# Side-chain substitutions in a minibinder for a thymidylate kinase-like protein

The target is a thymidylate kinase-like domain-containing protein from the Parcubacteria group.

Target sequence: MPKNQKGKFIVLYGANNLGKSTQAKLLVEKLIISFGKNAEYLKYAVYNLDPSGPLITEYLKQKNPRHFTPLEFQMLQVLNRTQNQPILLEKLDKGAWIVAEDYTGSGIAWGMTEGIDKNLLYTLNSHLQKEDLGILFQGEPFPENLDKNNIHETNLAVLQKVNQSFAEIAQDFGWHIINANQSIEEVHQQILDIIKRKITIIE

Starting binder: MKEKIKEVKKSFKRFLEEFAKEAEKGEYTEEEKEELEELVSKVYTDEEREEMLEILKNLPPYPDPIIQLLEQIIELKNQ

Here is the predicted structure of the unmutated complex.
Amino acid sequence: MPKNQKGKFIVLYGANNLGKSTQAKLLVEKLIISFGKNAEYLKYAVYNLDPSGPLITEYLKQKNPRHFTPLEFQMLQVLNRTQNQPILLEKLDKGAWIVAEDYTGSGIAWGMTEGIDKNLLYTLNSHLQKEDLGILFQGEPFPENLDKNNIHETNLAVLQKVNQSFAEIAQDFGWHIINANQSIEEVHQQILDIIKRKITIIE
Amino acid sequence: MKEKIKEVKKSFKRFLEEFAKEAEKGEYTEEEKEELEELVSKVYTDEEREEMLEILKNLPPYPDPIIQLLEQIIELKNQ
Repeated sequence: MPKNQKGKFIVLYGANNLGKSTQAKLLVEKLIISFGKNAEYLKYAVYNLDPSGPLITEYLKQKNPRHFTPLEFQMLQVLNRTQNQPILLEKLDKGAWIVAEDYTGSGIAWGMTEGIDKNLLYTLNSHLQKEDLGILFQGEPFPENLDKNNIHETNLAVLQKVNQSFAEIAQDFGWHIINANQSIEEVHQQILDIIKRKITIIE
Repeated sequence: MKEKIKEVKKSFKRFLEEFAKEAEKGEYTEEEKEELEELVSKVYTDEEREEMLEILKNLPPYPDPIIQLLEQIIELKNQ
């Protein structure tokens, strides 16, 4: 009989178009099918949370029509994560494993790229649930996956800078780093190997 | 650090003004209003407080994410 133990919160980080979404969904399937976990995919920002989600979408897809400063946008993102936190915590308490694409580390990395002080970003996010495991994807983005309408996806130099920001904070968060420019199967297996080393998955 | 806190306070106010334009209006309970007033007073001066409280009363009736963000701003100020 399985115990009602807390689920695990796993987050995949990295610049856009490094295959995070594909890998998160594969991991959820593997956890369910091969390990019998109650597992769910989660993407931050959570766009269906009113009113923060639509405001984030507007910023990204319509080139910031309200003229939010970078700090104002990061506050909006923190509010979105905070709105979702009771839902996340309830699922984890009931034993669900959550595999997220992006989270607090993404906000910190993008905020740093825009020139916001790292300590300020850390403090604004410090109340939020910490992931049990973070994995940072590094590599060259796949060009055909770029969303030309997304303000954060249309400038390759900015994408390279945010990848450097991710690398800078990775030690503070204890993230594991994976080369994204491998086959889907190779990346997936490396994620599983990391999880097996760091988290008790069988039981 | 005082310069960073001034920017944070200004940014939080501007953020809330835009948020209020999109939020469905509600009313906080008296307990929620008292909590918000206490937190606002820890961040803003007496002169600033009235304007902040006016903005906050135009937000949705579940204040917890706003309270949490105020608490993080207070933490930053205490550094």

Every structure here is computed rather than measured, so read each effect on binding as a prediction.

## 1. Binder Phe19 and Gln79

The first variant changes phenylalanine 19 to tryptophan and glutamine 79 to asparagine. The predicted verdict is an impaired binder.

Binder Phe19 rests against target Pro51, Ser52, Leu55, Leu76 and Leu79, while the bulkier tryptophan keeps only Pro51 and Leu79. The shorter asparagine loses glutamine's hydrogen bonds to target Asn119 and Thr123. Either loss could matter, and the start remains the running best.

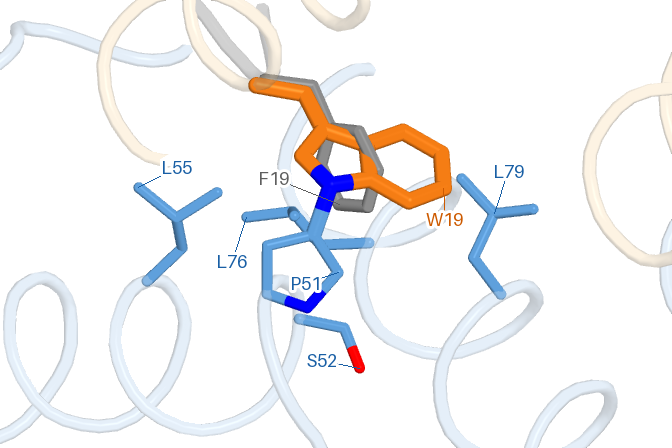
Phenylalanine 19 (gray) to tryptophan (orange), with target Pro51, Leu55 and Leu79 in blue. Each close-up shows one of several predicted models, with close polar atoms joined by dashes; some don't hold up in repeat predictions, and the text doesn't count them.

## 2. Binder Phe15

Consider phenylalanine 15 to isoleucine. Relative to the running best, predicted affinity rises.

The ring touches target Met75, Leu76 and Leu79, whereas isoleucine meets Glu72 and Met75. Along the same first helix, binder Val8 gains target Met75 and binder Arg14 gains target Phe68. A smaller hydrophobic side chain may let this helix settle more comfortably. Ile15 carries forward.

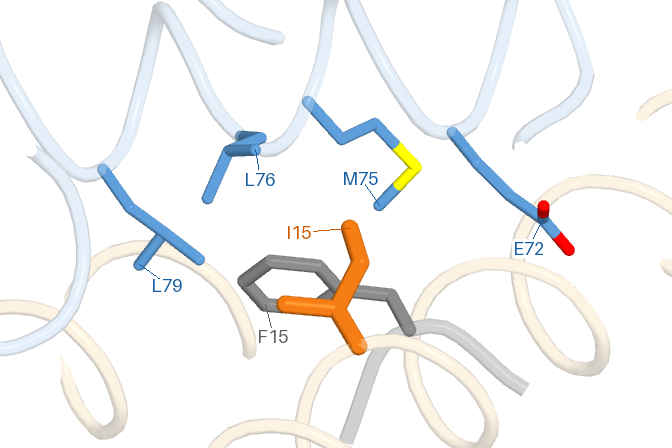
Phenylalanine 15 to isoleucine, beside target Glu72, Met75, Leu76 and Leu79.

## 3. Binder Pro65

With proline 65 changed to valine, modeled affinity will probably stay put.

Both small, nonpolar residues reach from the binder's fourth helix to target Thr82 and Gln83, so the proline ring seems dispensable. The running best keeps Pro65.

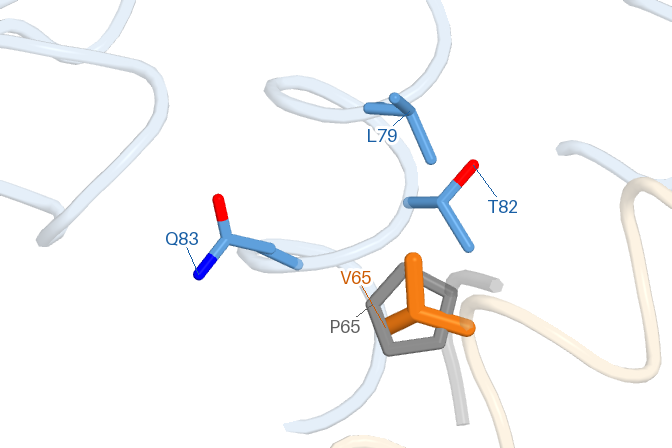
Proline 65 to valine, near target Leu79, Thr82 and Gln83.

## 4. Binder Lys21 and Gln72

Think of lysine 21 to glutamate plus glutamine 72 to lysine as a major downgrade to predicted binding.

The variant cannot be placed reliably on the target and is dropped. Binder Lys21 has no consistent partner, but Gln72 hydrogen-bonds to target Ser126 and the backbone of Thr123. Lysine adds charge and cannot accept hydrogen bonds, making position 72 the likelier, though unproven, cause.

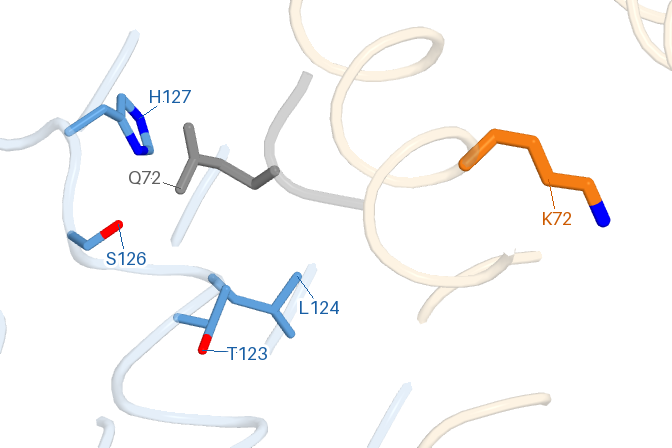
Glutamine 72 to lysine, overlaid on the earlier pose beside target Thr123, Ser126 and His127.

## 5. Binder Ser11 and Phe12

Changing serine 11 to lysine and phenylalanine 12 to tyrosine is expected to weaken binding greatly.

Binder Ser11 sits against target Leu71 and Glu72, and binder Phe12 against target Met75. Lysine may be too long, or tyrosine's hydroxyl unwelcome on a nonpolar surface. No dependable complex emerges to settle the question, and neither is kept.

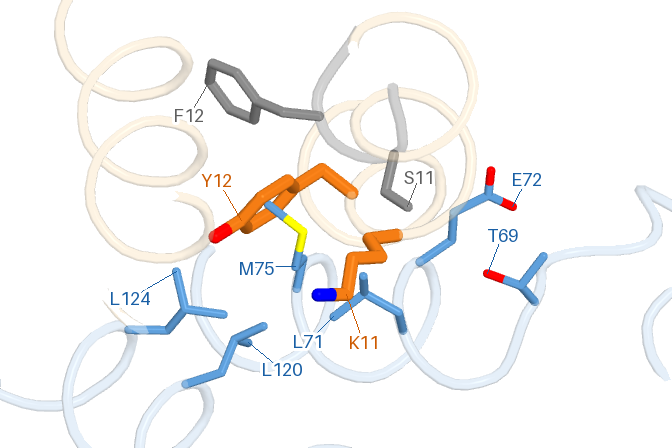
Serine 11 to lysine and phenylalanine 12 to tyrosine, overlaid on the earlier pose near target Leu71, Glu72 and Met75.

## 6. Binder Val8 and Leu69

Next come valine 8 to isoleucine and leucine 69 to lysine. The predicted verdict is a severely impaired binder.

In the running best, Val8 touches target Met75 and Leu120, and binder Leu69 touches target Met75 and Leu79. Burying lysine's charge there could be costly, although isoleucine might also crowd its neighbors. The variant's placement is uncertain, and it is set aside.

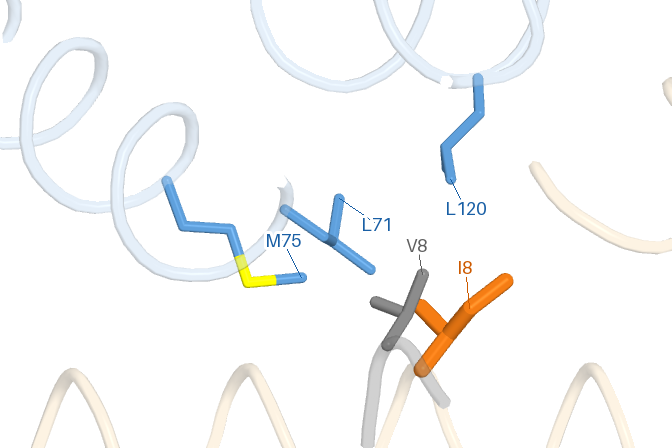
Valine 8 to isoleucine, with target Leu71, Met75 and Leu120.

## 7. Binder Glu75

Consider glutamate 75 to proline. Predicted affinity falls far below that of the running best.

The position loses its contact with target Thr123, and binder Gln72 loses both its hydrogen bond to that residue's backbone and its contact with target Leu124. Proline lacks the amide hydrogen that helices rely on, so it probably distorts the fourth helix. Glu75 stays.

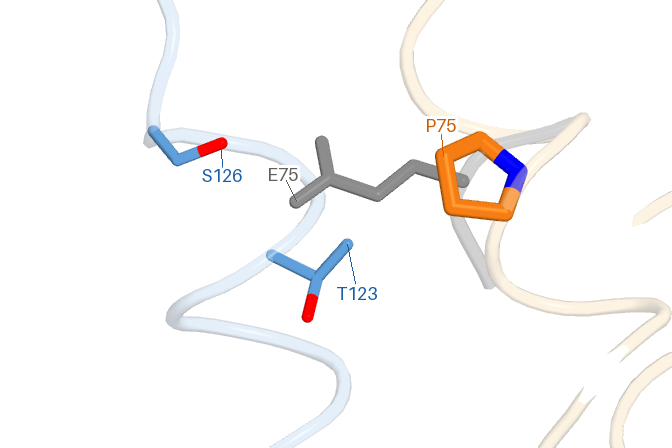
Glutamate 75 to proline, near target Thr123 and Ser126.

## 8. Binder Lys4 and Pro65

If lysine 4 changes to tyrosine and proline 65 to valine, computed affinity will probably hold steady.

Tyrosine gives up a salt bridge to target Asp117 but still touches it and adds Leu120, perhaps an even trade. Valine again preserves proline's contacts. Neither is adopted.

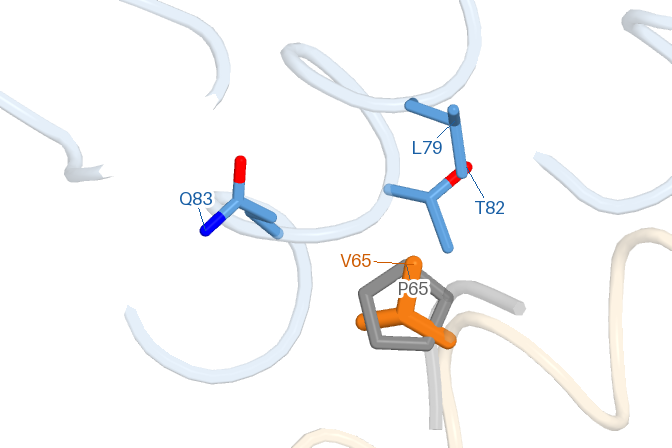
Proline 65 to valine, alongside target Leu79, Thr82 and Gln83.

## 9. Binder Ser11 and Leu69

Think of serine 11 to proline with leucine 69 to histidine as a steep downgrade to modeled binding.

Both positions keep their partners, but contacts elsewhere with target Asp117, Leu71 and His127 loosen. Proline may strain the first helix, and polar histidine may suit target Met75 and Leu79 poorly. The pair is discarded.

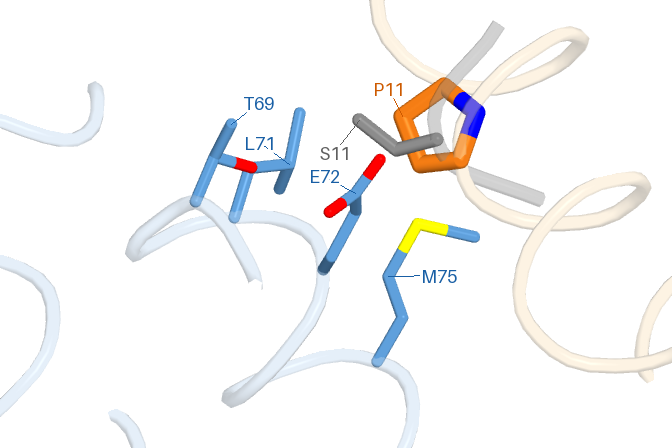
Serine 11 to proline, with target Leu71, Glu72 and Met75.

## 10. Binder Glu30 and Pro63

Changing glutamate 30 to lysine and proline 63 to alanine is expected to improve binding.

Neither position consistently touches the target, before or after. Elsewhere, binder Phe12 and Ile15 gain target Leu79, while binder Leu69 trades target Met75 for Thr82. The effect may be indirect, and the contacts do not reveal which substitution is responsible. Both join the running best.

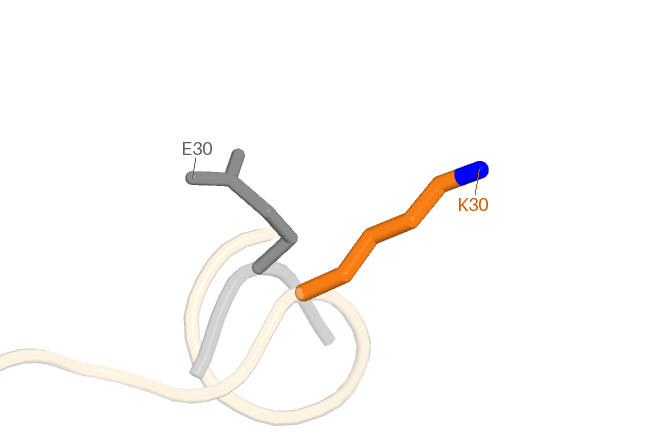
Glutamate 30 to lysine, with no target residue near enough to draw.

## 11. Binder Ile15

This variant changes isoleucine 15 to leucine. The predicted verdict is a roughly equivalent binder.

Leucine retains target Phe68, Leu76 and Leu79 and exchanges Glu72 for Met75. These isomers offer the same hydrophobic bulk, which seems to matter more than where they branch. Ile15 stays.

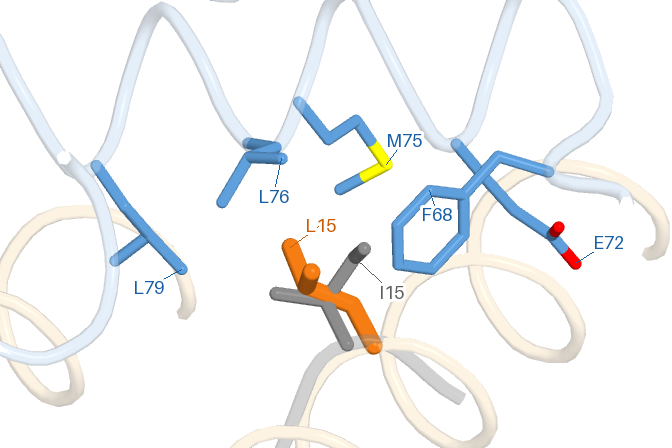
Isoleucine 15 to leucine, among target Phe68, Met75, Leu76 and Leu79.

## 12. Binder Ile15 and Leu76

Consider isoleucine 15 to asparagine with leucine 76 to methionine. Predicted affinity drops sharply.

No trustworthy bound arrangement emerges, and the running best stands. Asparagine would bring a polar amide to the largely oily patch around target Phe68 and Leu79. Flexible methionine might also fit less well where binder Leu76 meets target Leu120, Thr123 and Leu124.

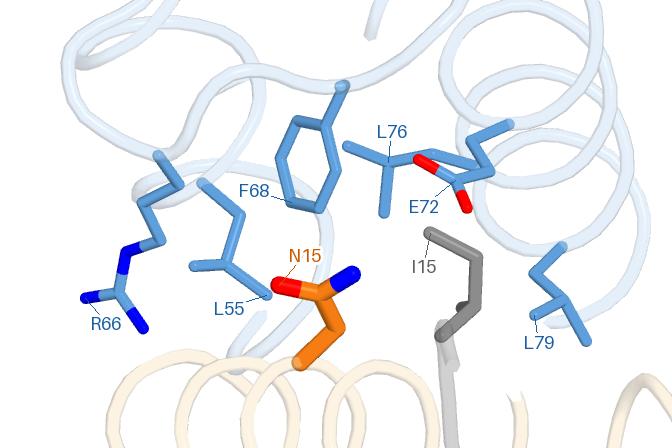
Isoleucine 15 to asparagine, overlaid on the earlier pose near target Phe68, Leu76 and Leu79.

## 13. Binder Glu18 and Glu22

With glutamate 18 changed to methionine and glutamate 22 to alanine, predicted affinity will probably remain about level.

Both glutamates form salt bridges with target Arg66. Methionine instead lies along target Arg66 and Phe68, and alanine only grazes Pro51. The bridges may contribute little, or methionine may compensate for them. The running best keeps its glutamates.

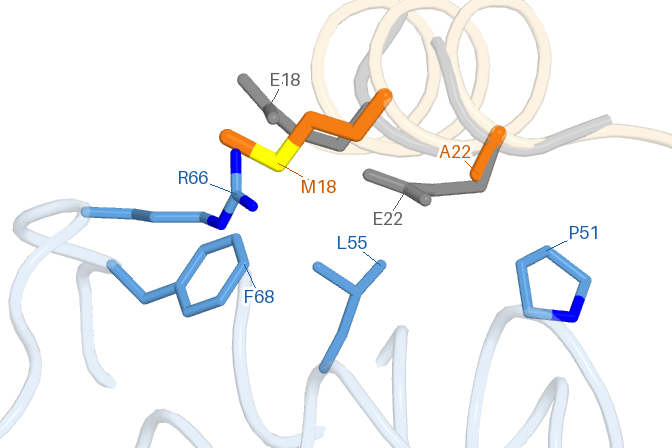
Glutamate 18 to methionine and glutamate 22 to alanine, with target Pro51, Arg66 and Phe68.

## 14. Binder Lys4 and Lys77

Think of lysine 4 to isoleucine plus lysine 77 to methionine as neutral for predicted binding.

Isoleucine touches target Asp117 without a salt bridge, again suggesting that this charge pair is optional. Binder position 77 has no regular partner either way. Neither substitution carries forward.

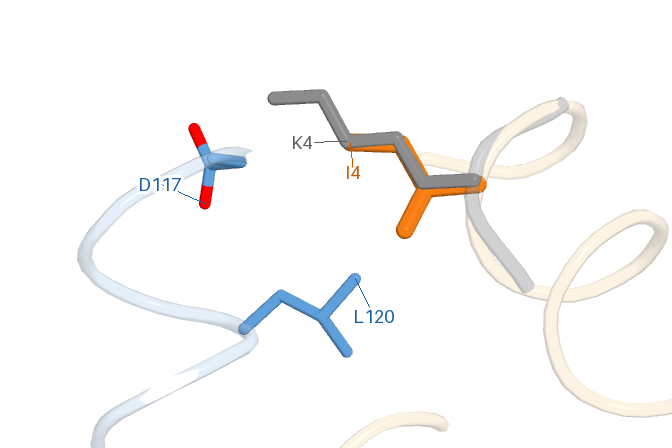
Lysine 4 to isoleucine, beside target Asp117 and Leu120.

## 15. Binder Phe19 and Gln72

Changing phenylalanine 19 to leucine and glutamine 72 to glutamate is expected to leave binding much as it is.

Leucine keeps target Pro51, Ser52 and Leu55 but loses Leu76 and Leu79. Glutamate loses the hydrogen bond to target Thr123, keeps the one to Ser126 and adds one to His127. Unlike lysine, it preserves glutamine's shape and accepts hydrogen bonds, which may explain the tolerance. The running best is unchanged.

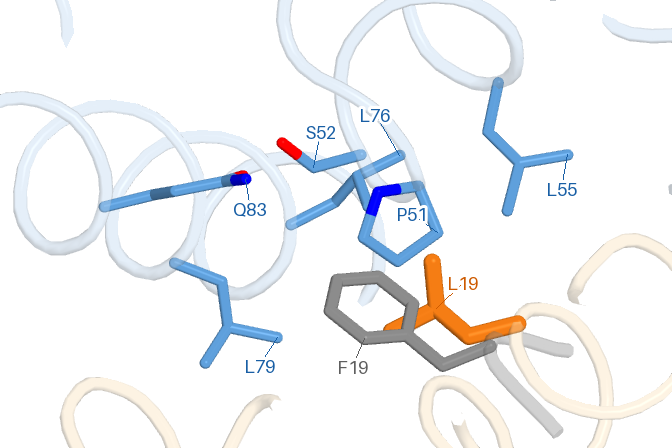
Phenylalanine 19 to leucine, near target Pro51, Ser52 and Leu55.

## 16. Binder Ile15

Here the substitution is isoleucine 15 to arginine. The predicted verdict is a greatly impaired binder.

The variant finds no convincing position on the target, so Ile15 remains. A long, charged side chain is probably hard to accommodate against target Phe68, Leu76 and Leu79, even with Glu72 nearby.

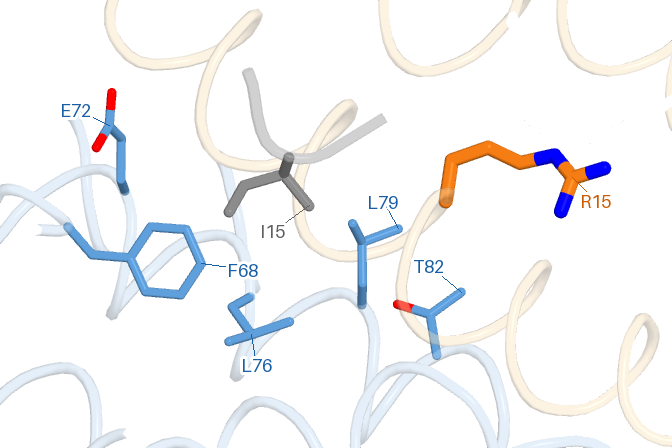
Isoleucine 15 to arginine, overlaid on the earlier pose among target Phe68, Glu72, Leu76 and Leu79.

## 17. Binder Ser11 and Pro60

Consider serine 11 to alanine with proline 60 to glycine. Predicted affinity rises above that of the running best.

Alanine keeps target Leu71 and Glu72, while position 60, in a binder loop, makes no lasting contact. Binder Ile15 shifts from target Phe68 and Leu79 to Met75, and binder Phe19 gains target Gln83. Alanine may stabilize the helix, or glycine may relax the loop. Both carry forward.

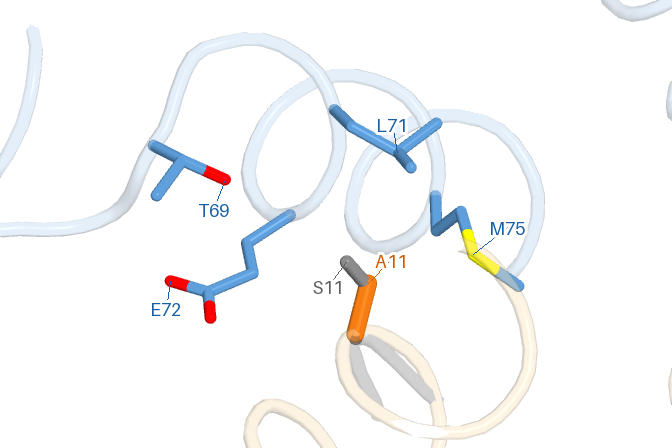
Serine 11 to alanine, beside target Leu71, Glu72 and Met75.

## 18. Binder Phe12

If phenylalanine 12 changes to alanine, modeled affinity will probably stay about the same.

Alanine still reaches target Met75, which binder Ala11 now touches too, so the ring appears unnecessary. The running best keeps Phe12.

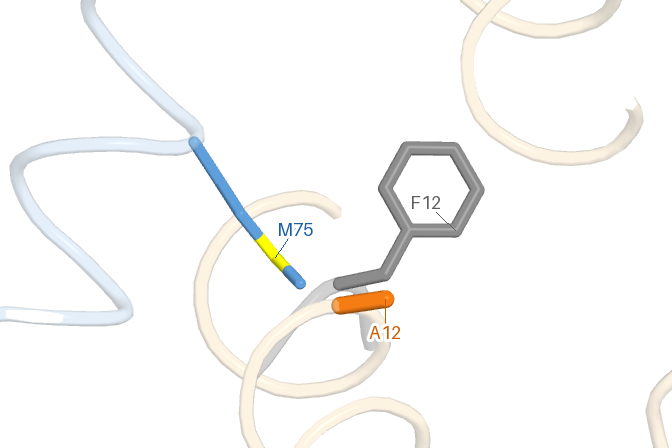
Phenylalanine 12 to alanine, next to target Met75.

## The resulting design

Variant 17 is the overall best, with predicted binding far better than the start. It carries serine 11 to alanine, phenylalanine 15 to isoleucine, glutamate 30 to lysine, proline 60 to glycine and proline 63 to alanine.

Final binder: MKEKIKEVKKAFKRILEEFAKEAEKGEYTKEEKEELEELVSKVYTDEEREEMLEILKNLGPYADPIIQLLEQIIELKNQ

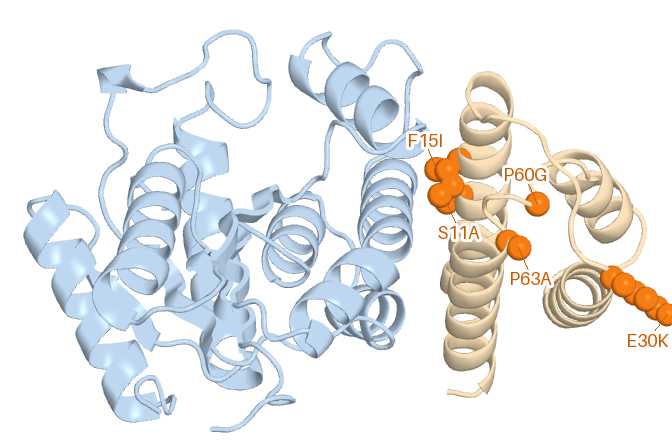
The final complex, with the target pale blue, the binder pale orange and the substituted side chains as orange spheres.

## What this target wants

The predictions favor a hydrophobic face built from the binder's first and fourth helices. Binder Val8, Ile15, Phe19, Leu69 and Leu76 cover a target surface that includes Pro51, Met75, Leu79 and Leu120. Position 15 gives the clearest lesson, preferring isoleucine or leucine to phenylalanine. Position 11 appears to suit a small residue, and position 12 accepts alanine. Phenylalanine or leucine looks safer than tryptophan at 19, though that evidence comes from paired substitutions.

Beside this face, the predictions favor glutamine, or possibly glutamate, at binder position 72 to hydrogen-bond with target Ser126. The salt bridges from binder positions 4, 18 and 22 look replaceable.

They argue most directly against arginine at 15 and proline at 75. Paired substitutions also caution against asparagine at 15, lysine or proline at 11, lysine or histidine at 69, and lysine at 72.